Designing a minibinder against a DUF4365 domain-containing protein

The target is a DUF4365 domain-containing protein from the Bacillus cereus group, possibly just one domain of it.

Target sequence: MSKIESVYWGTGFEYIVMGDFLTRGYEAQKLVPDFGYDILVTNKLKLLNQKHEEPFQYYIQVKSRLVLKEFDNGIINFYIESDFFDKLINDTNGILVCCYVSGRILKDSWSSDPTDGVDWNAMGLAKVIQEINKSIYHKYQLENHIWLNNCDLKYLHENNYTFKKFLHEGISYTGIKTNYLTNEIINCNNEGHYINPTRHDFVHLTDNLGWRHDGLFL

Starting binder sequence: MTKKQKKEKRKQLFLIRVALAYVVINAEANPPMPKEEALEQHKNIIKKVLGDELGEEFLSNISDEALFDVDKMDESAEKFVEEKFKKEEEEEE

Co-folded model of the target and the binder:
Amino acid sequence: MSKIESVYWGTGFEYIVMGDFLTRGYEAQKLVPDFGYDILVTNKLKLLNQKHEEPFQYYIQVKSRLVLKEFDNGIINFYIESDFFDKLINDTNGILVCCYVSGRILKDSWSSDPTDGVDWNAMGLAKVIQEINKSIYHKYQLENHIWLNNCDLKYLHENNYTFKKFLHEGISYTGIKTNYLTNEIINCNNEGHYINPTRHDFVHLTDNLGWRHDGLFL
Amino acid sequence: MTKKQKKEKRKQLFLIRVALAYVVINAEANPPMPKEEALEQHKNIIKKVLGDELGEEFLSNISDEALFDVDKMDESAEKFVEEKFKKEEEEEE
């Protein structure tokens, strides 16, 4: 997959996250220009109809990673540019959404006897990549996500869960190590801690439960 | 080489190519990532698709650097299968 396809792919999952908010009755708008946040979420219609709600504005950054459920060990790292991460931990309206995206392997498309009339010598690696890409694109889905507010991120940072790496062109990135199979965030001592199910559902985003580390972990 | 052996050779080459295809797709879908982390993921994918025995055997016959180059990956897959089935043919004689 090229850099251009990766950009389209990442953008697609921003719209999937927007759709989740919209179906729950929130306004969700793509932010242009890109200044680090992807989506603005508001509750304006709910405020007009239900006076018991408090107004909010949440700025969402979406990070997505491909998971190969049957073919990996569950370990997924999410990387955020360190300069922006430092802003995220101080932004009470900022939310990081980490998405696990599965490309389902359509075994029916190639799981039959591979010698059944197919010339495998004519299917070099490049062609096999094309065929697998086609089946993954038709079945991409959001398997799960983790939302993290500034309090969550600050706790992770202060308690040895985040780490720094220099990746492309010497740009510093801050990483968070997760295991999507065990539902854990893993600290720098390789100790996993179970993520509270409330972090997998945006309905709890405005809940006071999420403003302490007890709300992040079980 | 028997017709059965030729068929089995083709099946194994295709299976290895499937494993390598997932390596390429994973690498292109998940930037940025440290090279050390990517390498670990590539090897895990190969072992999961091929099984531990075949996966470890293939990995011992390919350099770490080749796992970042599509052409070198395919060359290594072809070479590995050719050598494996050449040895099996010699042992049956």
């Amino acid at each position: 997959m090229s850099k251009i396809e990766s950009v389209y792919w990442g953008t697609g999952f921003e719209y999937i996250v927007m759709g989740d908010f919209l179906t729950r009755g929130y306004e969700a708008q793509k932010l242009v220009p890109d200044f680090g946040y992807d989506i603005l979420v508001t509750n304006k219609l709910k405020l007009l109809n239900q006076k018991h709600e408090e107004p909010f504005q949440y700025y969402i950054q979406v990070k997505s990673r491909l998971v190969l459920k049957e073919f990996d060990n569950g370990i997924i790292n999410f990387y955020i540019e360190s300069d922006f991460f430092d802003k995220l931990i101080n932004d009470t309206n900022g939310i990081l959404v980490c998405c696990y995206v599965s490309g389902r392997i359509l075994k029916d498309s190639w799981s039959s006897d591979p010698t059944d009339g197919v010339d495998w010598n004519a299917m070099g690696l490049a062609k096999v990549i094309q065929e697998i890409n086609k089946s993954i694109y038709h079945k991409y889905q959001l398997e799960n996500h983790i939302w993290l507010n500034n309090c969550d991120l600050k706790y992770l940072h202060e308690n040895n869960y985040t780490f720094k790496k220099f990746l492309h062109e010497g740009i510093s990135y801050t990483g968070i190590k997760t295991n999507y199979l065990t539902n854990e965030i893993i600290n720098c001592n390789n100790e996993g801690h179970y993520i509270n199910p409330t972090r997998h559902d945006f309905v709890h985003l405005t809940d006071n439960l999420g403003w302490r580390h007890d709300g992040l972990f079980l | 080489m028997t017709k059965k052996q030729k068929k089995e050779k083709r099946k194994q080459l295709f299976l290895i190519r499937v494993a390598l295809a997932y390596v390429v797709i994973n690498a292109e879908a998940n930037p940025p990532m440290p090279k050390e982390e990517a390498l670990e993921q590539h090897k895990n994918i190969i072992k999961k698709v091929l099984g531990d025995e075949l996966g470890e055997e293939f990995l011992s016959n390919i350099s770490d650097e080749a796992l970042f180059d599509v052409d070198k990956m395919d060359e290594s897959a072809e070479k590995f299968v050719e050598e494996k089935f050449k040895k099996e043919e010699e042992e049956e004689e």

All structures and outcomes here are computed by a prediction model, not measured in an experiment.

1. What does R17A do? Arg17, in the binder's first helix, lies against target Gly124, Leu125 and Val128. Prediction: The modelled interface deteriorates, and the starting design stays. Ala17 touches target Trp120 and Val128 but no longer reaches Gly124 or Leu125, and binder Phe14 and Ala21 lose contact with Val128. A methyl group is probably too short to replace arginine along this stretch.

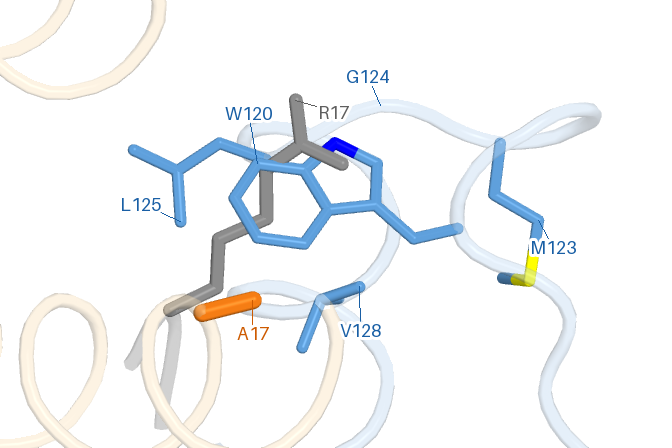
R17A near target Trp120, Gly124, Leu125 and Val128, with the old side chain gray, the new one orange and the target's residues blue. These views use one predicted model apiece and draw its polar contacts as dashes; the discussion ignores those that don't recur across predictions.

2. How does I45A fare? Ile45, in the binder's second helix, only grazes target Leu68 and Phe71. Prediction: This variant is expected to be a weaker binder than the starting design and is dropped. Ala45 rests against target Phe71, while binder Phe14 loses target Val128. The contacts explain little, though isoleucine's bulk may help hold the binder's helices together.

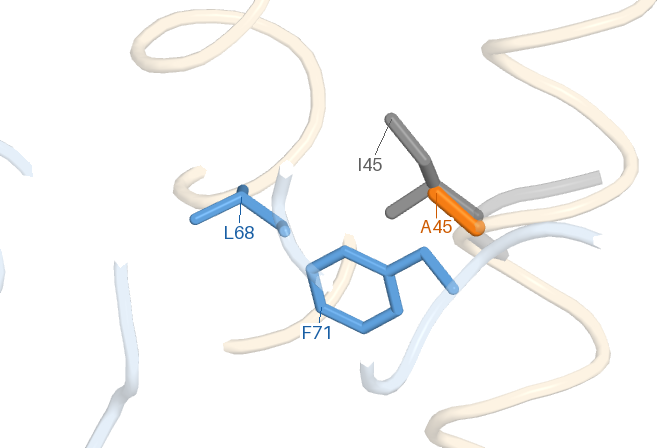
I45A beside target Leu68 and Phe71.

3. What follows from K11P? Lys11, early in the binder's first helix, contacts Pro114 and Thr115 of the target. Prediction: The swap is predicted to be neutral, so the starting design is retained. Pro11 makes no lasting contact with the target. Proline often disturbs a helix, but here neither that tendency nor the lost contacts seem to matter much.

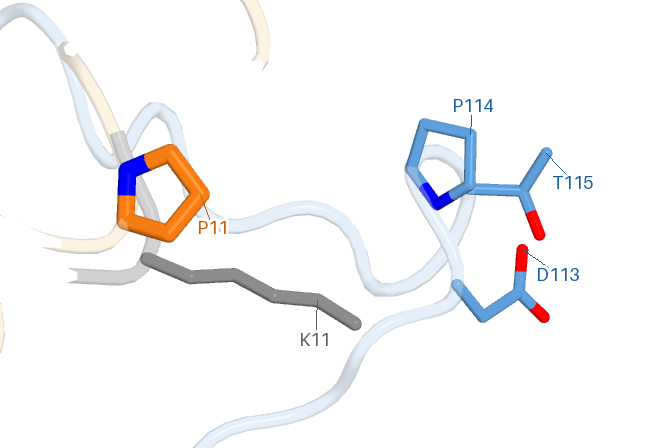
K11P with target Asp113, Pro114 and Thr115.

4. What is the effect of V18W? Val18, in the binder's first helix, meets target Trp110 and Ile132. Prediction: By the model, the variant is less likely to bind than the starting design, and it is set aside. Trp18 keeps both partners and adds target Val128, and binder Lys48 gains a hydrogen bond to the backbone of target Asp72. Added contacts need not mean a better fit: the indole may be too bulky for this hydrophobic site.

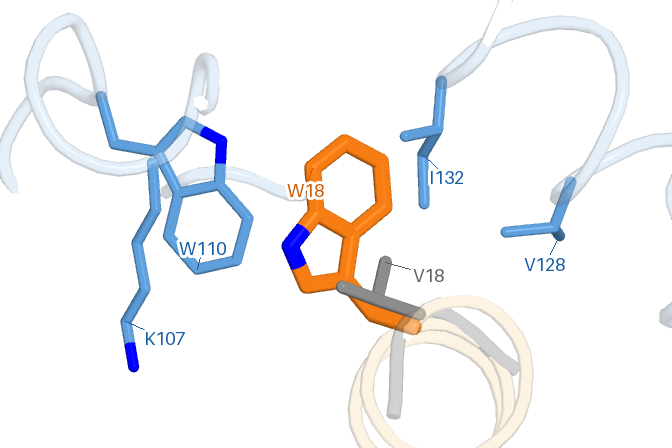
V18W among target Lys107, Trp110, Val128 and Ile132.

5. What happens with E28W? Glu28, near the end of the binder's first helix, touches target Met1. Prediction: The modelled interface improves, making this the best design so far. Trp28 lies against target Glu5 and Ile129, and its backbone forms a hydrogen bond with target Ser6. Binder Met73 also picks up target Leu125. The broad ring probably helps by bridging two target helices and covering nonpolar surface that suits a carboxylate poorly.

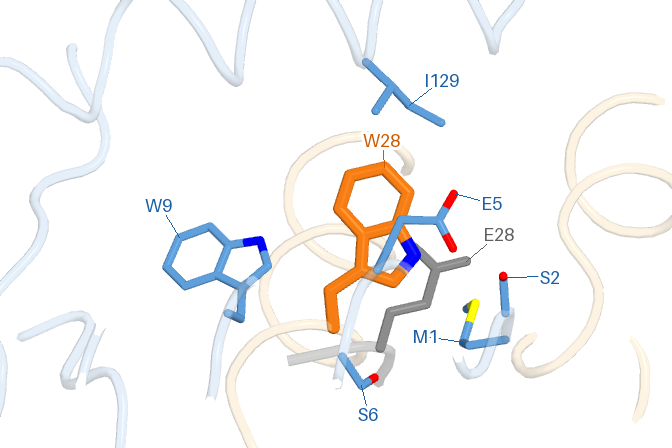
E28W with target Met1, Glu5, Ser6, Trp9 and Ile129.

6. With Trp28 now in the binder, what does K7V do? Binder Lys7, in the first helix, rests on target Thr115. Prediction: The swap is predicted to be strongly deleterious and is discarded. The model cannot place this variant on the target with any certainty, so no contacts can explain the result. Valine's low helix propensity or the lost charge might contribute.

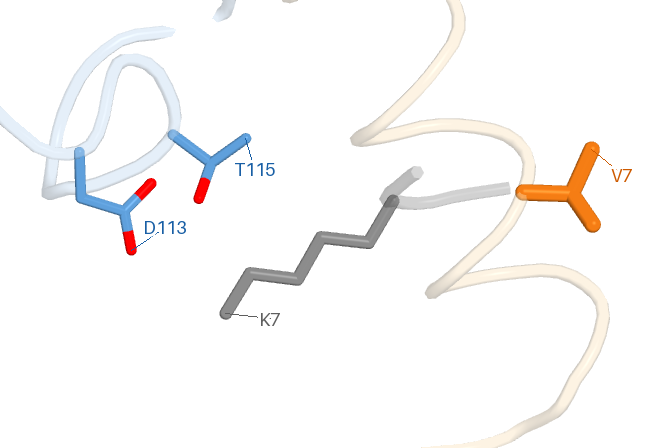
K7V near target Asp113 and Thr115, with the variant laid onto the earlier design's pose.

7. How does R17K compare? In the best design so far, binder Arg17 hydrogen-bonds to the backbone of target Met123 and lies along Gly124, Leu125 and Val128. Prediction: A weaker binder is expected, so arginine stays. Lys17 bonds to the backbones of target Asn121 and Met123 and keeps Val128, but leaves Gly124 and Leu125. Binder Phe14 loses packing, and binder Lys11 loses a salt bridge to target Asp113. Positive charge alone appears insufficient, and arginine's longer, flat-ended shape probably matters too.

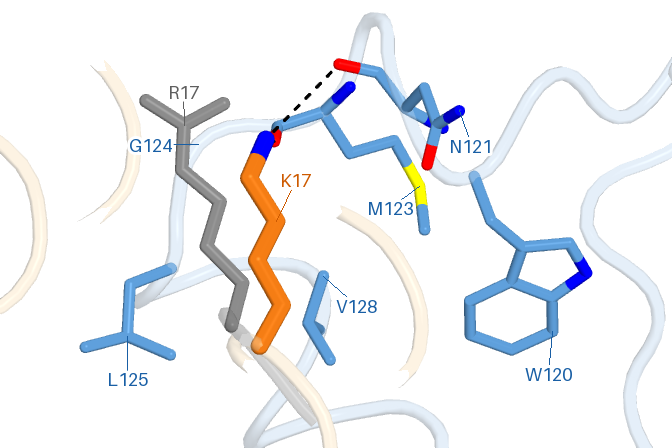
R17K with target Asn121, Met123, Gly124, Leu125 and Val128.

8. What comes of V18I+I25V? In the binder's first helix, Val18 contacts target Trp110 and Ile132, while Ile25 contacts target Ile132, Asn133 and Ile136. Prediction: The pair is predicted to be beneficial and joins E28W in the best design so far. Ile18 touches target Trp110, and Val25 touches target Trp9, Asn133 and Ile136. Both give up Ile132, while binder Trp28 gains target Asn133. Redistributing hydrophobic bulk may seat the helix better, but neither swap can be credited alone.

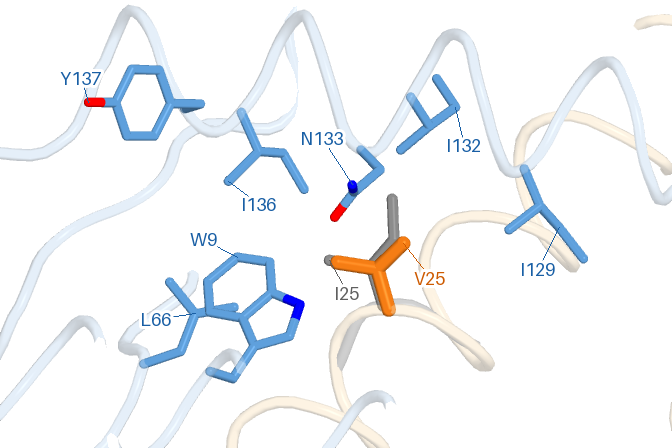
I25V among target Trp9, Ile132, Asn133 and Ile136.

9. What does N30D+P34A do to the loop after the binder's first helix? Binder Asn30 touches target Arg65 and Leu66, hydrogen-bonding to the former and to the latter's backbone. Binder Pro34 sits against target Tyr79, Lys165 and Leu167. Prediction: The modelled interface deteriorates sharply, and neither swap is kept. Asp30 forms a salt bridge with Arg65 but loses Leu66, and Ala34 only brushes Leu167. Binder Tyr22 also loses hydrogen bonds to the backbones of target Arg104 and Leu106. Aspartate lacks asparagine's side-chain hydrogen-bond donor, and alanine lacks proline's rigid ring, so either or both could be responsible.

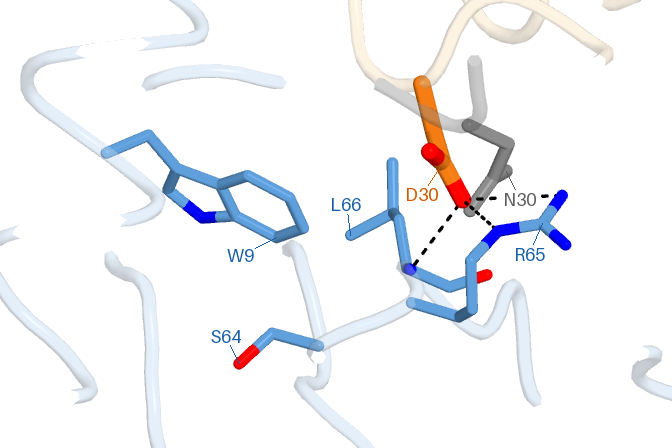
N30D with target Trp9, Ser64, Arg65 and Leu66.

10. How does R10A turn out? Arg10, in the binder's first helix, forms a salt bridge with target Asp119 and touches Asn121. Prediction: The variant is less likely to bind, by the model, and is not carried forward. Ala10 contacts target Trp120 instead, and binder Trp28, Ala29 and Pro32 lose some packing farther away. Removing the charge pair is a plausible cause.

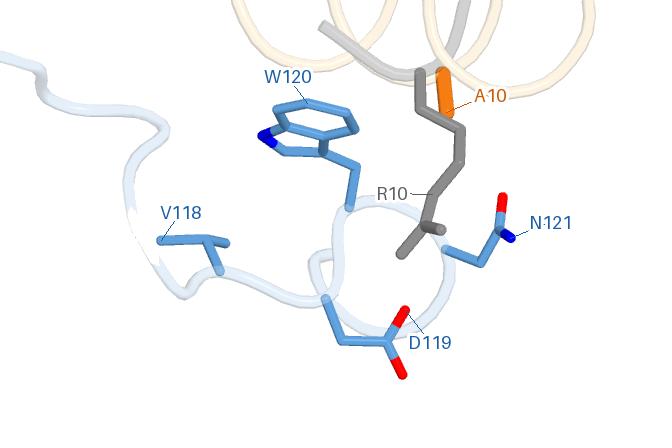
R10A near target Asp119, Trp120 and Asn121.

11. What happens when W28E restores the starting residue? Binder Trp28 now contacts target Glu5, Trp9, Ile129 and Asn133, with its backbone bonded to target Ser6. Prediction: This is expected to be a much weaker binder than the best design so far, so tryptophan remains. Glu28 reaches only target Met1, touching it and bonding to its backbone. Together with variant 5, this suggests that the ring's span between target helices matters, with or without the swaps at binder positions 18 and 25.

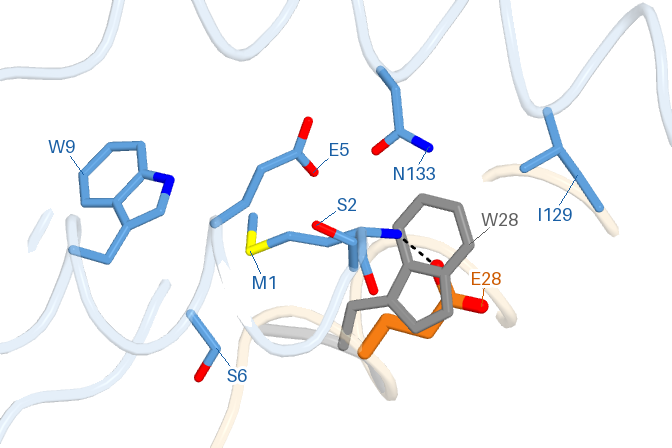
W28E with target Met1, Glu5, Ser6, Trp9, Ile129 and Asn133.

12. What is the effect of P34I? The binder's loop residue Pro34 nestles against target Tyr79, Lys165 and Leu167. Prediction: The swap is predicted to be deleterious and is left out. Ile34 has the same partners, but binder Tyr22 loses its bonds to the target backbone and binder Asn26 loses target Leu68. Since the local contacts survive, proline may matter mainly for shaping the loop.

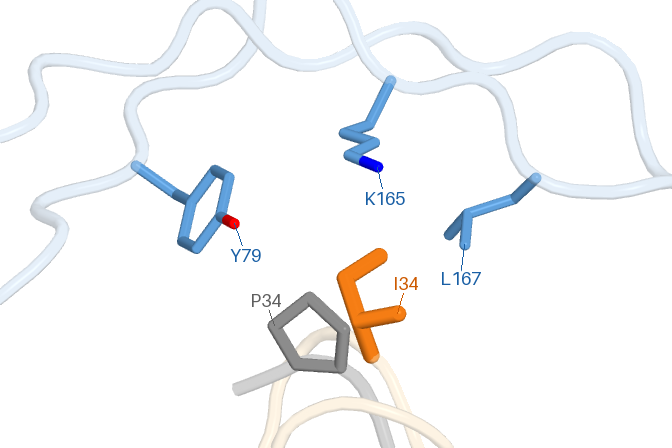
P34I against target Tyr79, Lys165 and Leu167.

13. How does N26K fare? Asn26, in the binder's first helix, touches target Leu68. Prediction: By the model, this variant is more likely to bind, and it becomes the best design so far. Lys26 keeps Leu68, hydrogen-bonds to the backbone of target Leu66 and forms a salt bridge with target Asp72. Binder Tyr22 and Asn44 gain contact with target Phe71, although Tyr22 gives up its bonds to the target backbone. Lysine's length and charge probably let it reach polar partners that asparagine cannot.

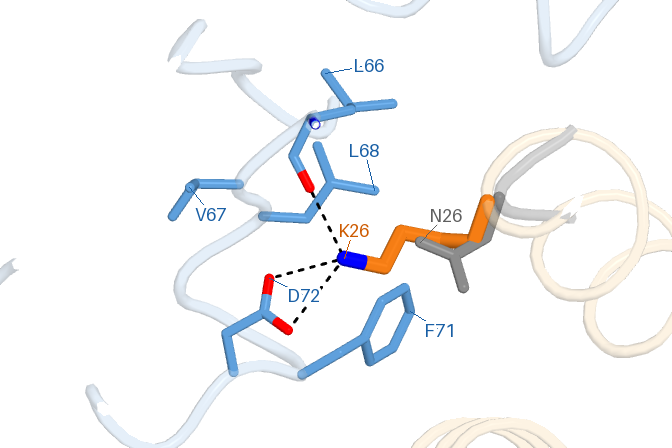
N26K with target Leu66, Leu68, Phe71 and Asp72.

14. What follows from R17W+A29Y? Binder Arg17 bonds to the backbone of target Met123 and lies along Gly124, Leu125 and Val128. Binder Ala29, at the end of the first helix, meets target Trp9, Phe13 and Leu66. Prediction: The modelled interface deteriorates, and both swaps are dropped. Trp17 keeps arginine's packing partners and adds target Trp120 and Met123, but loses the hydrogen bond. Tyr29 trades target Phe13 for a hydrogen bond to target Asn133. The missing bond at position 17 or crowding at position 29 could be the cause, and this variant cannot separate them.

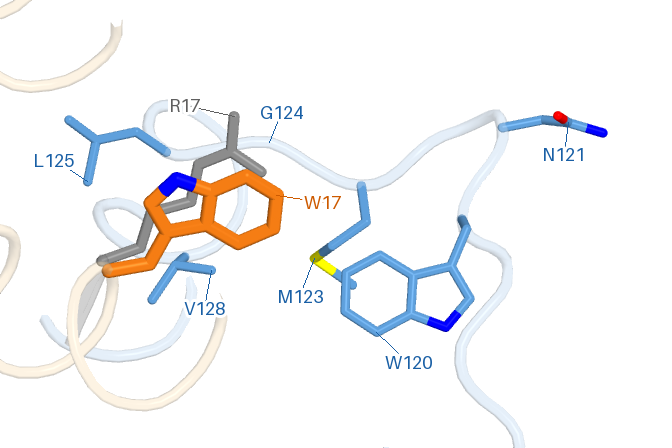
R17W with target Trp120, Met123, Gly124, Leu125 and Val128.

15. What does N30W+P31L do? In the binder's loop, Asn30 and Pro31 both hydrogen-bond through their backbones to target Arg65. Asn30 also bonds to the backbone of target Leu66, and Pro31 touches target Ser6. Prediction: The variant is far less likely to bind, by the model, and is discarded. Trp30 just skims Arg65, Leu31 finds no stable partner, and binder Arg17 loses its bond to target Met123. The pair probably disrupts the loop shape that lines up its hydrogen bonds, though each swap's share is unknown.

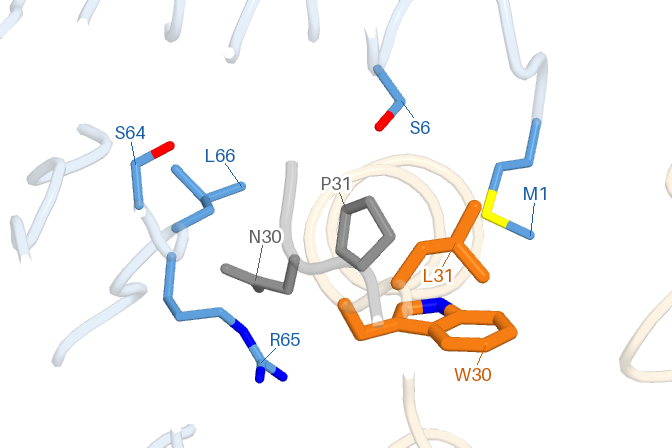
N30W+P31L near target Ser6, Ser64, Arg65 and Leu66.

The best design overall is variant 13, which carries V18I+I25V+N26K+E28W. Its interface is modelled with confidence, and it is expected to be a much stronger binder than the starting design.

Final binder sequence: MTKKQKKEKRKQLFLIRIALAYVVVKAWANPPMPKEEALEQHKNIIKKVLGDELGEEFLSNISDEALFDVDKMDESAEKFVEEKFKKEEEEEE

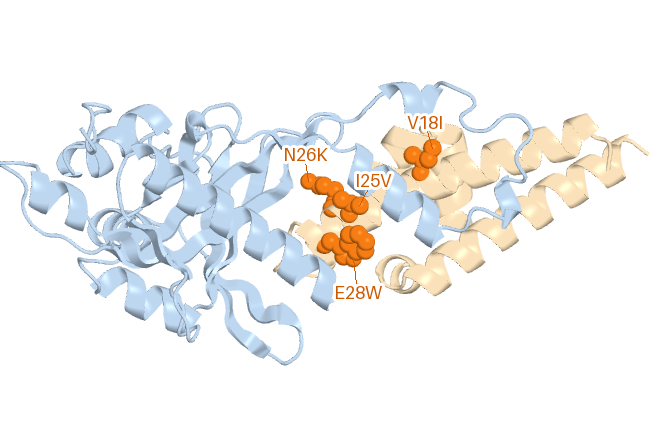
The whole final complex, with the target pale blue, the binder pale orange and the side chains that differ from the start as orange spheres.

Against this target, the predictions favor a binder whose first helix lays well-fitted hydrophobic side chains along the target helix running from Leu125 past Ile132. In the binder, they favor tryptophan at position 28 and medium-sized branched residues at 18 and 25, with isoleucine and valine preferred as a pair. They also favor long, positive side chains at specific sites: Arg10 near target Asp119 and Asn121, Arg17 along target Met123 to Leu125, and Lys26 facing target Asp72.

Elsewhere in the binder, the predictions favor keeping Lys7, Ile45 and the loop's Pro34, and probably Asn30 and Pro31, which are changed only in paired swaps. Position 11 appears tolerant. The changes to avoid, by the model, are trimming those arginines to alanine, putting lysine at 17, tryptophan at 18 or glutamate at 28, and reworking the loop that meets target Arg65, Leu66 and Tyr79.